The target was a plasmid recombination protein from Hymenobacter.

Target sequence: MAYAIIKWGRIQTVVQAASATAHNYRQYEVSNADQEAPHPNIEFVNVAERDYWEVASERITEAGITPRRKDAVRCVEAFITASPEFFKCDPNGWTADYSQSNWLKDTRIFLTEKFGEKNLIAFQLHQDEKTPHIHAVIVPITPNGQLSARGLFNPATMRGYQREYAEKMKDHL

Starting binder sequence: DDAVDDILEELNYADWNGQNDDDDDDDDEAAEFDPSNPEDAELLRLWRSFRDNPSFDDDIMERFARLLRRIVRELQ

Modelled complex:
Amino acid sequence: MAYAIIKWGRIQTVVQAASATAHNYRQYEVSNADQEAPHPNIEFVNVAERDYWEVASERITEAGITPRRKDAVRCVEAFITASPEFFKCDPNGWTADYSQSNWLKDTRIFLTEKFGEKNLIAFQLHQDEKTPHIHAVIVPITPNGQLSARGLFNPATMRGYQREYAEKMKDHL
Amino acid sequence: DDAVDDILEELNYADWNGQNDDDDDDDDEAAEFDPSNPEDAELLRLWRSFRDNPSFDDDIMERFARLLRRIVRELQ
């Protein structure tokens, strides 16, 4: 049986943000990507492919927040996929195009309902690697208007996110 | 499958704490993940490597999925 996977990671520094940006938008050659993959990577939010630190900082400023610590987490990346058997392949062994899939659309809805649409600053489908996956970038602003990755990602909440996501994806799996 | 989701939750928590261990590690809840258990250690290693997949033909996510399936069978 297929299962849903969501993996969370912090982006705390300018260098981390630049590295993630460059990697995700293929600004250099990526050895595990297949140049012959038939379906493109697609960004749905950060369409100008701007640096994550710049976009996050603009959102934080727009929200009226001045971070007190230089190491405050500005971005949380969600790496989202499913076990490989979820993804259909054609007779040539290439994965089907997931850019119009309900899996992709419902994943975006899950993130925007959980974290706020304005705080989802990137949402990118990768189809140039063997297993399709999504890179989403979230500015961790709480409903109370605070920049707090710890407020959104702590033992209590992290226990629930995988189960809630798996439940929302139940009909796809 | 609650077992899969339980393991994925523990991996997220273990990896999240391991990424930043400055003063934010005041979290007293020990991950139930046992780093001395060879299968748990390998599962976490694969989890941490999803972005750094070494090649198209040696897919980390396929290796992760096979190991996770084996671990879940052993629990049942």

All structures and changes in binding described here were predicted computationally, and none was measured.

The first round introduced S55K, which was predicted to weaken binding greatly. Binder S55 lay in a loop and only grazed target S31 and N32, yet with lysine there the binder could no longer be placed reliably on the target. Such slight contacts did not explain the loss. The starting design remained the reference, the best design so far, from which the next variant was made and against which it was judged.

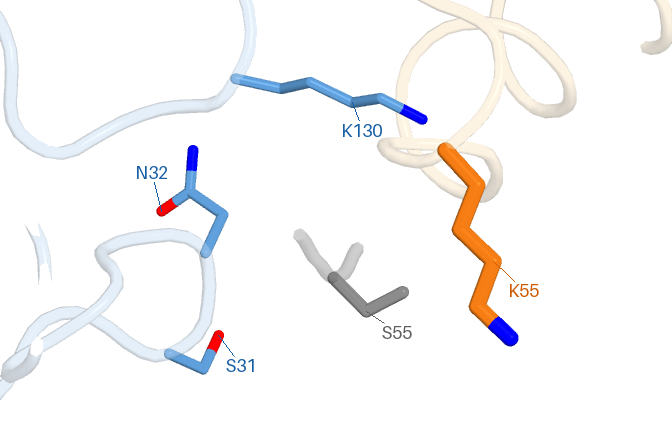
S55K overlaid on the reference pose near target S31, N32 and K130, with the old side chain in gray, the new one in orange and target residues in blue. Dashes in these pictures mark polar contacts in a single prediction; some don't hold up in repeat predictions, and the text doesn't count them.

Round two combined P54L with D58Q, and the variant underperformed by a wide margin in silico. Binder P54, in the same loop, had brushed target S31 and N32, while D58 in helix 3 had no consistent partner. The variant had no dependable docking arrangement. Removing a proline can loosen a loop, but the pairing left the responsibility of each edit open, and neither was kept.

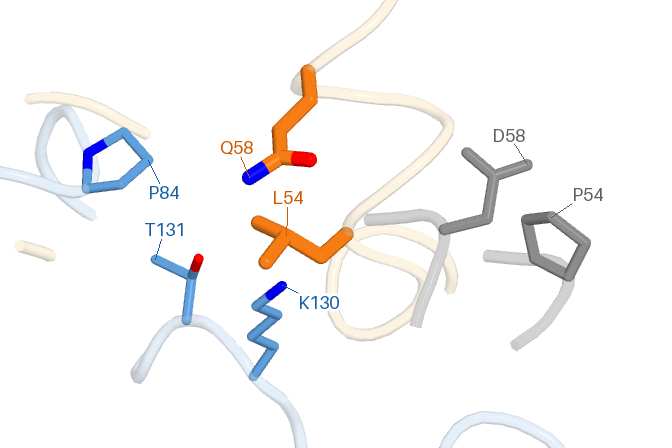
P54L and D58Q overlaid on the reference pose, with target P84, K130 and T131.

In round three, F64Y brought a large predicted loss. This helix 3 phenylalanine had made only marginal contact with target Y3 and I5, and the tyrosine variant's position on the target was uncertain. The added hydroxyl may have been costly in nonpolar surroundings, although the contacts did not establish this. Phenylalanine was retained.

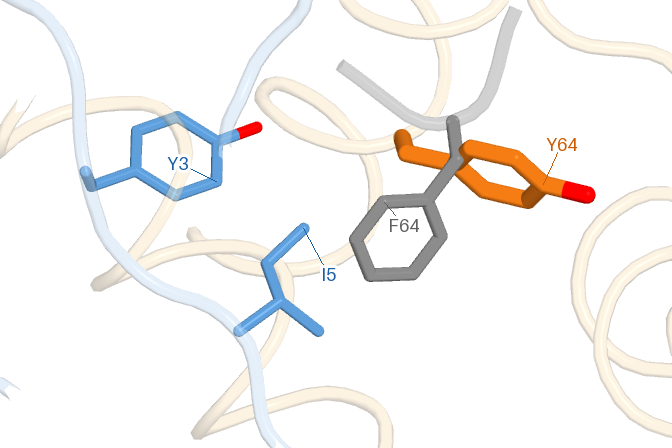
F64Y overlaid on the reference pose beside target Y3 and I5.

With S55G in round four, predicted affinity was essentially unchanged. Glycine skimmed target S31 and N32 much as serine had, suggesting that the serine side chain contributed little to the interface. The starting design stayed the reference.

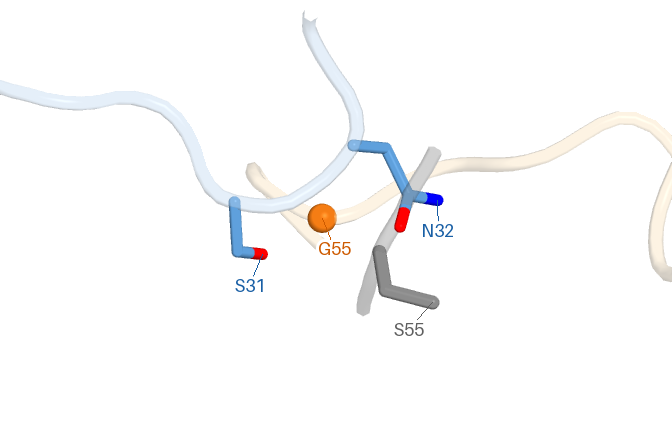
S55G near target S31 and N32, with the earlier binder overlaid on the new pose.

Round five paired L8I with R51H, and predicted affinity rose. In helix 1, binder L8 had rested against target Q162, whereas isoleucine also reached target Y3 and I5. The binder's loop residue R51 had lacked a stable contact, but histidine settled against target F79. Elsewhere, the backbone of binder A65 gained a hydrogen bond to target Y3. A differently branched aliphatic chain and a compact aromatic ring both plausibly suited these largely nonpolar neighbours, though neither edit could be credited alone. Both were carried into the new reference.

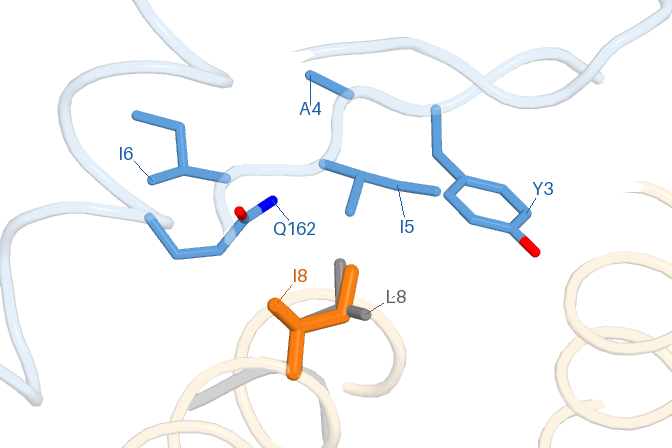
L8I among target Y3, A4, I5, I6 and Q162.

The edits of round six, W16Q and N53K, were predicted to destabilize the complex severely. Binder W16 in helix 1 had nestled among target W8, G9, R10, V76, F153 and M158, with its backbone hydrogen bonded to R10, and binder N53 in the loop had lain against target N32. No reliable bound arrangement emerged for the variant, which was discarded. Glutamine probably could not fill the mostly hydrophobic site occupied by the indole ring, although N53K may also have contributed.

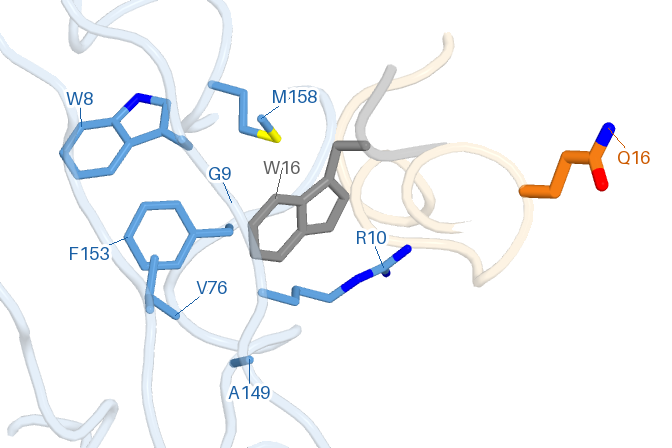
W16Q overlaid on the reference pose, with target W8, G9, R10, V76, A149, F153 and M158.

In round seven, F56T and E62A together underperformed the reference in silico. The ring of binder F56, in the loop, had lain against target D34, E129 and K130, while threonine held no lasting contact. Binder E62 in helix 3 had contacted target P84 and formed a salt bridge with target K130, but alanine merely brushed P84. Binder M61 gained contact with target P84 and binder Q19 a backbone hydrogen bond to target R10, while the bond from binder A65 to target Y3 disappeared. The loss of aromatic surface, of charge pairing or of both could account for the result, and the edits were dropped.

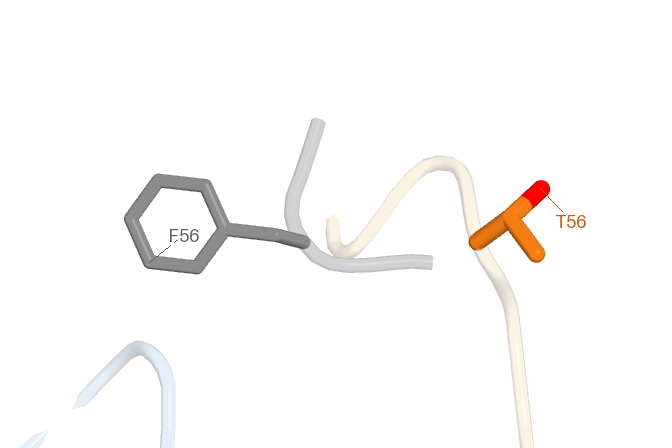
F56T, with the earlier binder overlaid on the new pose and no target residue near enough to draw.

Predicted affinity fell in round eight, which made V4R and M61Q. At binder position 4 in helix 1, arginine preserved valine's contact with target Y3 and added a hydrogen bond to the backbone of target M1. In helix 3, binder M61 had touched target F79 and T131, of which glutamine kept only T131. Binder E62 also lost its packing and salt bridge with target K130, and binder D5 its packing against target R163. A polar amide may have suited position 61 poorly, but its effect was not separated from that of V4R. The reference stood.

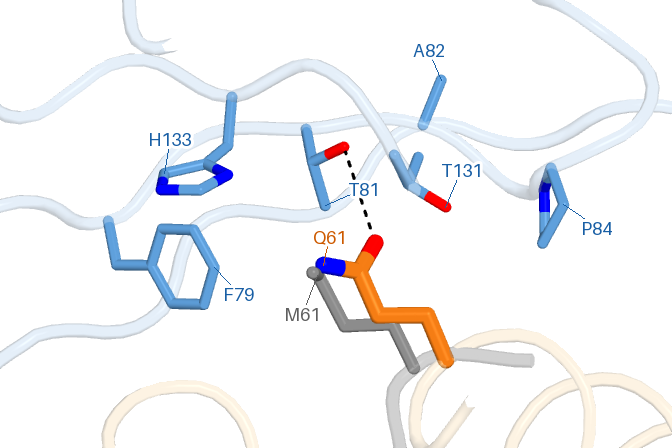
M61Q with target F79, T81, A82, P84, T131 and H133.

Round nine tested E10D with E29Q, and the result was a predicted loss. Binder E10 in helix 1 had only just reached target R159, whereas aspartate formed a salt bridge with it. Binder position 29, in a loop, grazed the same arginine before and after. The hydrogen bond from binder A65 to target Y3 was lost, but the local contacts did not explain the decline. A new salt bridge was evidently no guarantee of improvement, and neither edit was adopted.

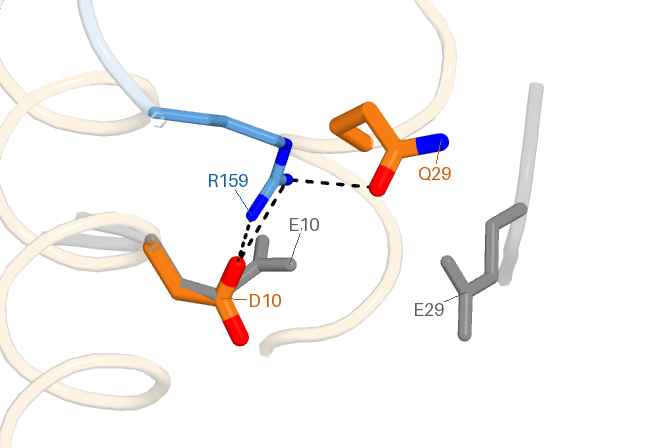
E10D and E29Q with target R159.

In round ten, W16N and L68M were predicted to weaken binding drastically. The edits replaced the tryptophan seated among target W8, V76, F153 and M158, together with a helix 3 leucine that had leaned on target Y3. The variant could not be docked with confidence and was set aside. As in round six, a smaller, polar residue at binder position 16 was the likely cause, although neither round changed that position alone.

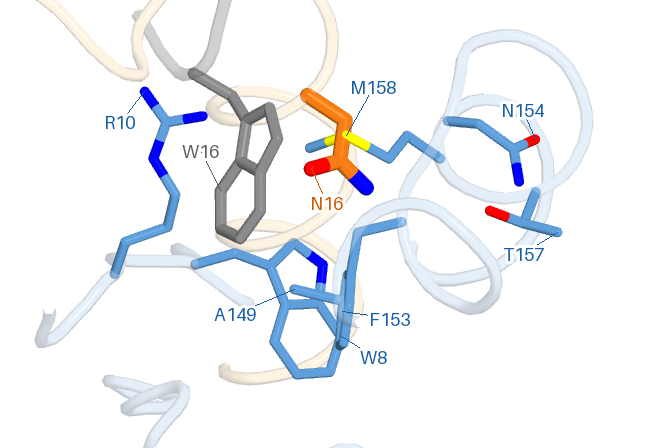
W16N overlaid on the reference pose, with target W8, R10, A149, F153, N154, T157 and M158.

Y13G, in round eleven, made predicted affinity fall steeply. The tyrosine in helix 1 had lain against target P155, and glycine offered no persistent contact in its place. Binder E9 also lost a hydrogen bond to the backbone of target R163. Aromatic rings pack favourably against proline and glycine tends to destabilize helices, so both lost surface and a looser helix may have mattered. Tyrosine was kept.

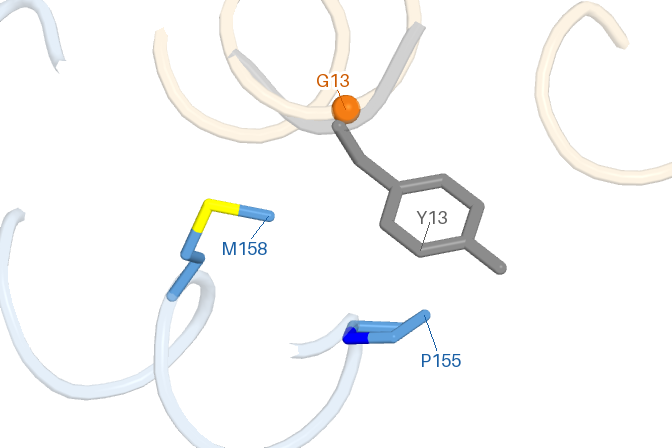
Y13G beside target P155 and M158.

Round twelve made D58Q alone, which was predicted to stabilize the complex. Where the aspartate in helix 3 had found no regular partner, glutamine lay against target K130 and hydrogen bonded to both the backbone and side chain of target T131. Binder F56 also gained contact with T131, although binder E62 lost its packing against K130. The longer reach of glutamine and its ability to donate hydrogen bonds probably underlay the gain. This cast suspicion on P54L in round two, though the background had since changed. D58Q joined the reference.

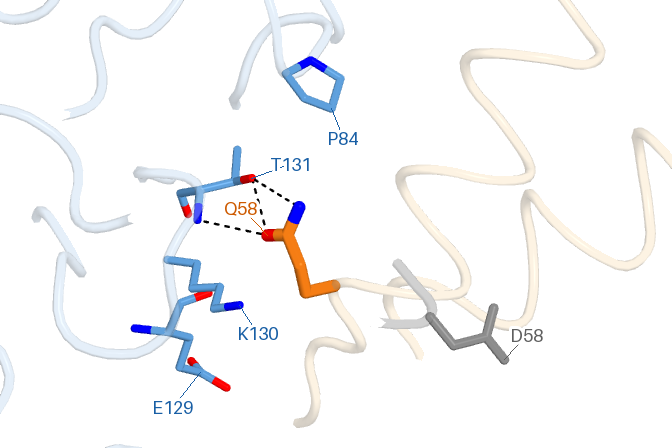
D58Q with target P84, E129, K130 and T131, the earlier binder overlaid on the new pose.

In round thirteen, M61F outperformed the reference in silico. In that reference, binder M61 had rested only against target I5, while phenylalanine spanned target I5, T81, P84 and T131. The broad, rigid ring appeared to fill this site more completely, a reading consistent with the poorer showing of the variant that carried glutamine there. M61F was carried forward.

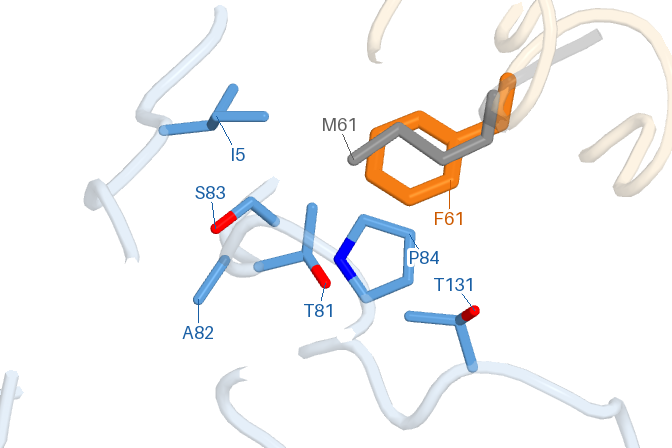
M61F among target I5, T81, A82, S83, P84 and T131.

Round fourteen combined D25E with S55K and left predicted binding about level. Binder position 25, in a loop, had no steady partner with either acid, and lysine at position 55 only skimmed target H23, as serine had. The contrast with round one suggested that the effect of S55K depended on its background, perhaps because the intervening edits had anchored the region better. The reference was unchanged.

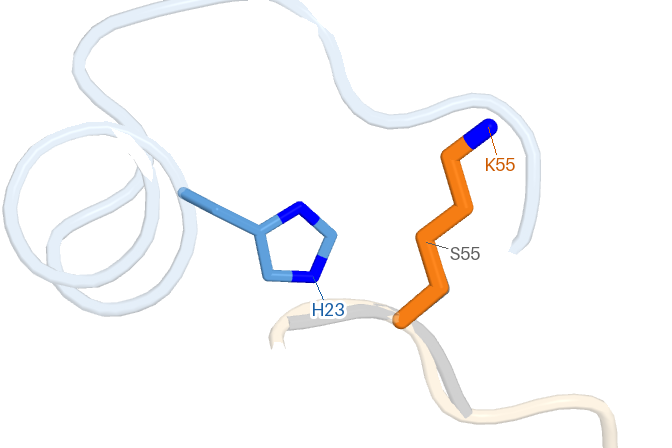
S55K beside target H23.

D25E alone, in round fifteen, produced no appreciable predicted change and was not retained. Neither aspartate nor glutamate engaged the target consistently, so lengthening this loop side chain while preserving its charge presumably mattered little.

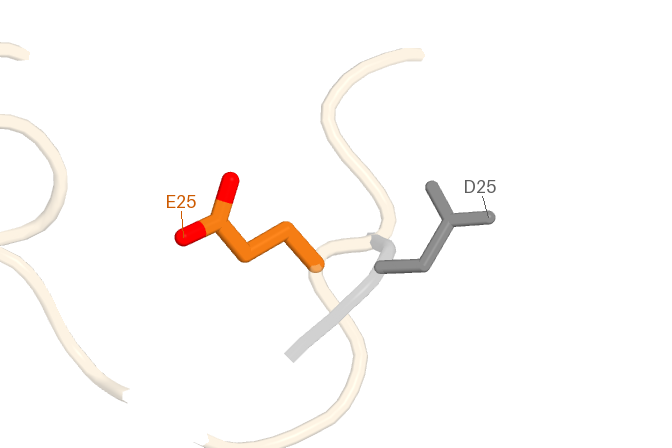
D25E, with no target residue close enough to be shown.

The best design overall was therefore that of round thirteen, carrying L8I, R51H, D58Q and M61F. It far outperformed the starting design in silico, and its interface was predicted with confidence.

Final binder sequence: DDAVDDIIEELNYADWNGQNDDDDDDDDEAAEFDPSNPEDAELLRLWRSFHDNPSFDQDIFERFARLLRRIVRELQ

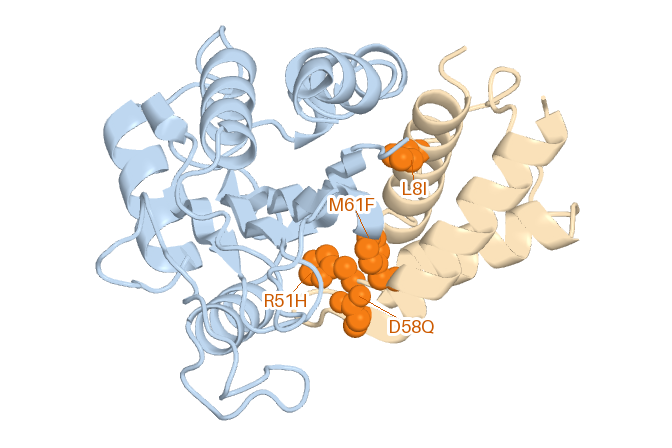
The final complex, with the target in pale blue, the binder in pale orange and the side chains that differ from the start as orange spheres.

Taken together, the predictions favoured a binder with aromatic anchors surrounded by polar contacts. Helix 1 supplied W16 for the site around target W8, V76, F153 and M158, Y13 for target P155, and the aliphatic I8 beside target Q162. Its acidic residues D6, E9 and E10 paired with target R163 or R159, and its N12 bonded to the target backbone, although none of these was tested individually. In the loop before helix 3, binder H51 met target E77 and F79, and binder F56 lay against target F79, E129, T131 and H133. In helix 3, the best supported preferences were a hydrogen bonding glutamine at position 58 for target T131 and a large hydrophobic ring at position 61, alongside the salt bridge from binder E62 to target K130.

The predictions disfavoured glycine at binder position 13 and tyrosine at position 64. Less directly, the paired edits argued against polar amides at positions 16 and 61, trimming F56 and E62 together, and replacing P54 with leucine. Edits at the lightly engaged binder positions 10, 25, 29 and 55 brought no predicted gain, and lysine at 55 was tolerated only in the later background.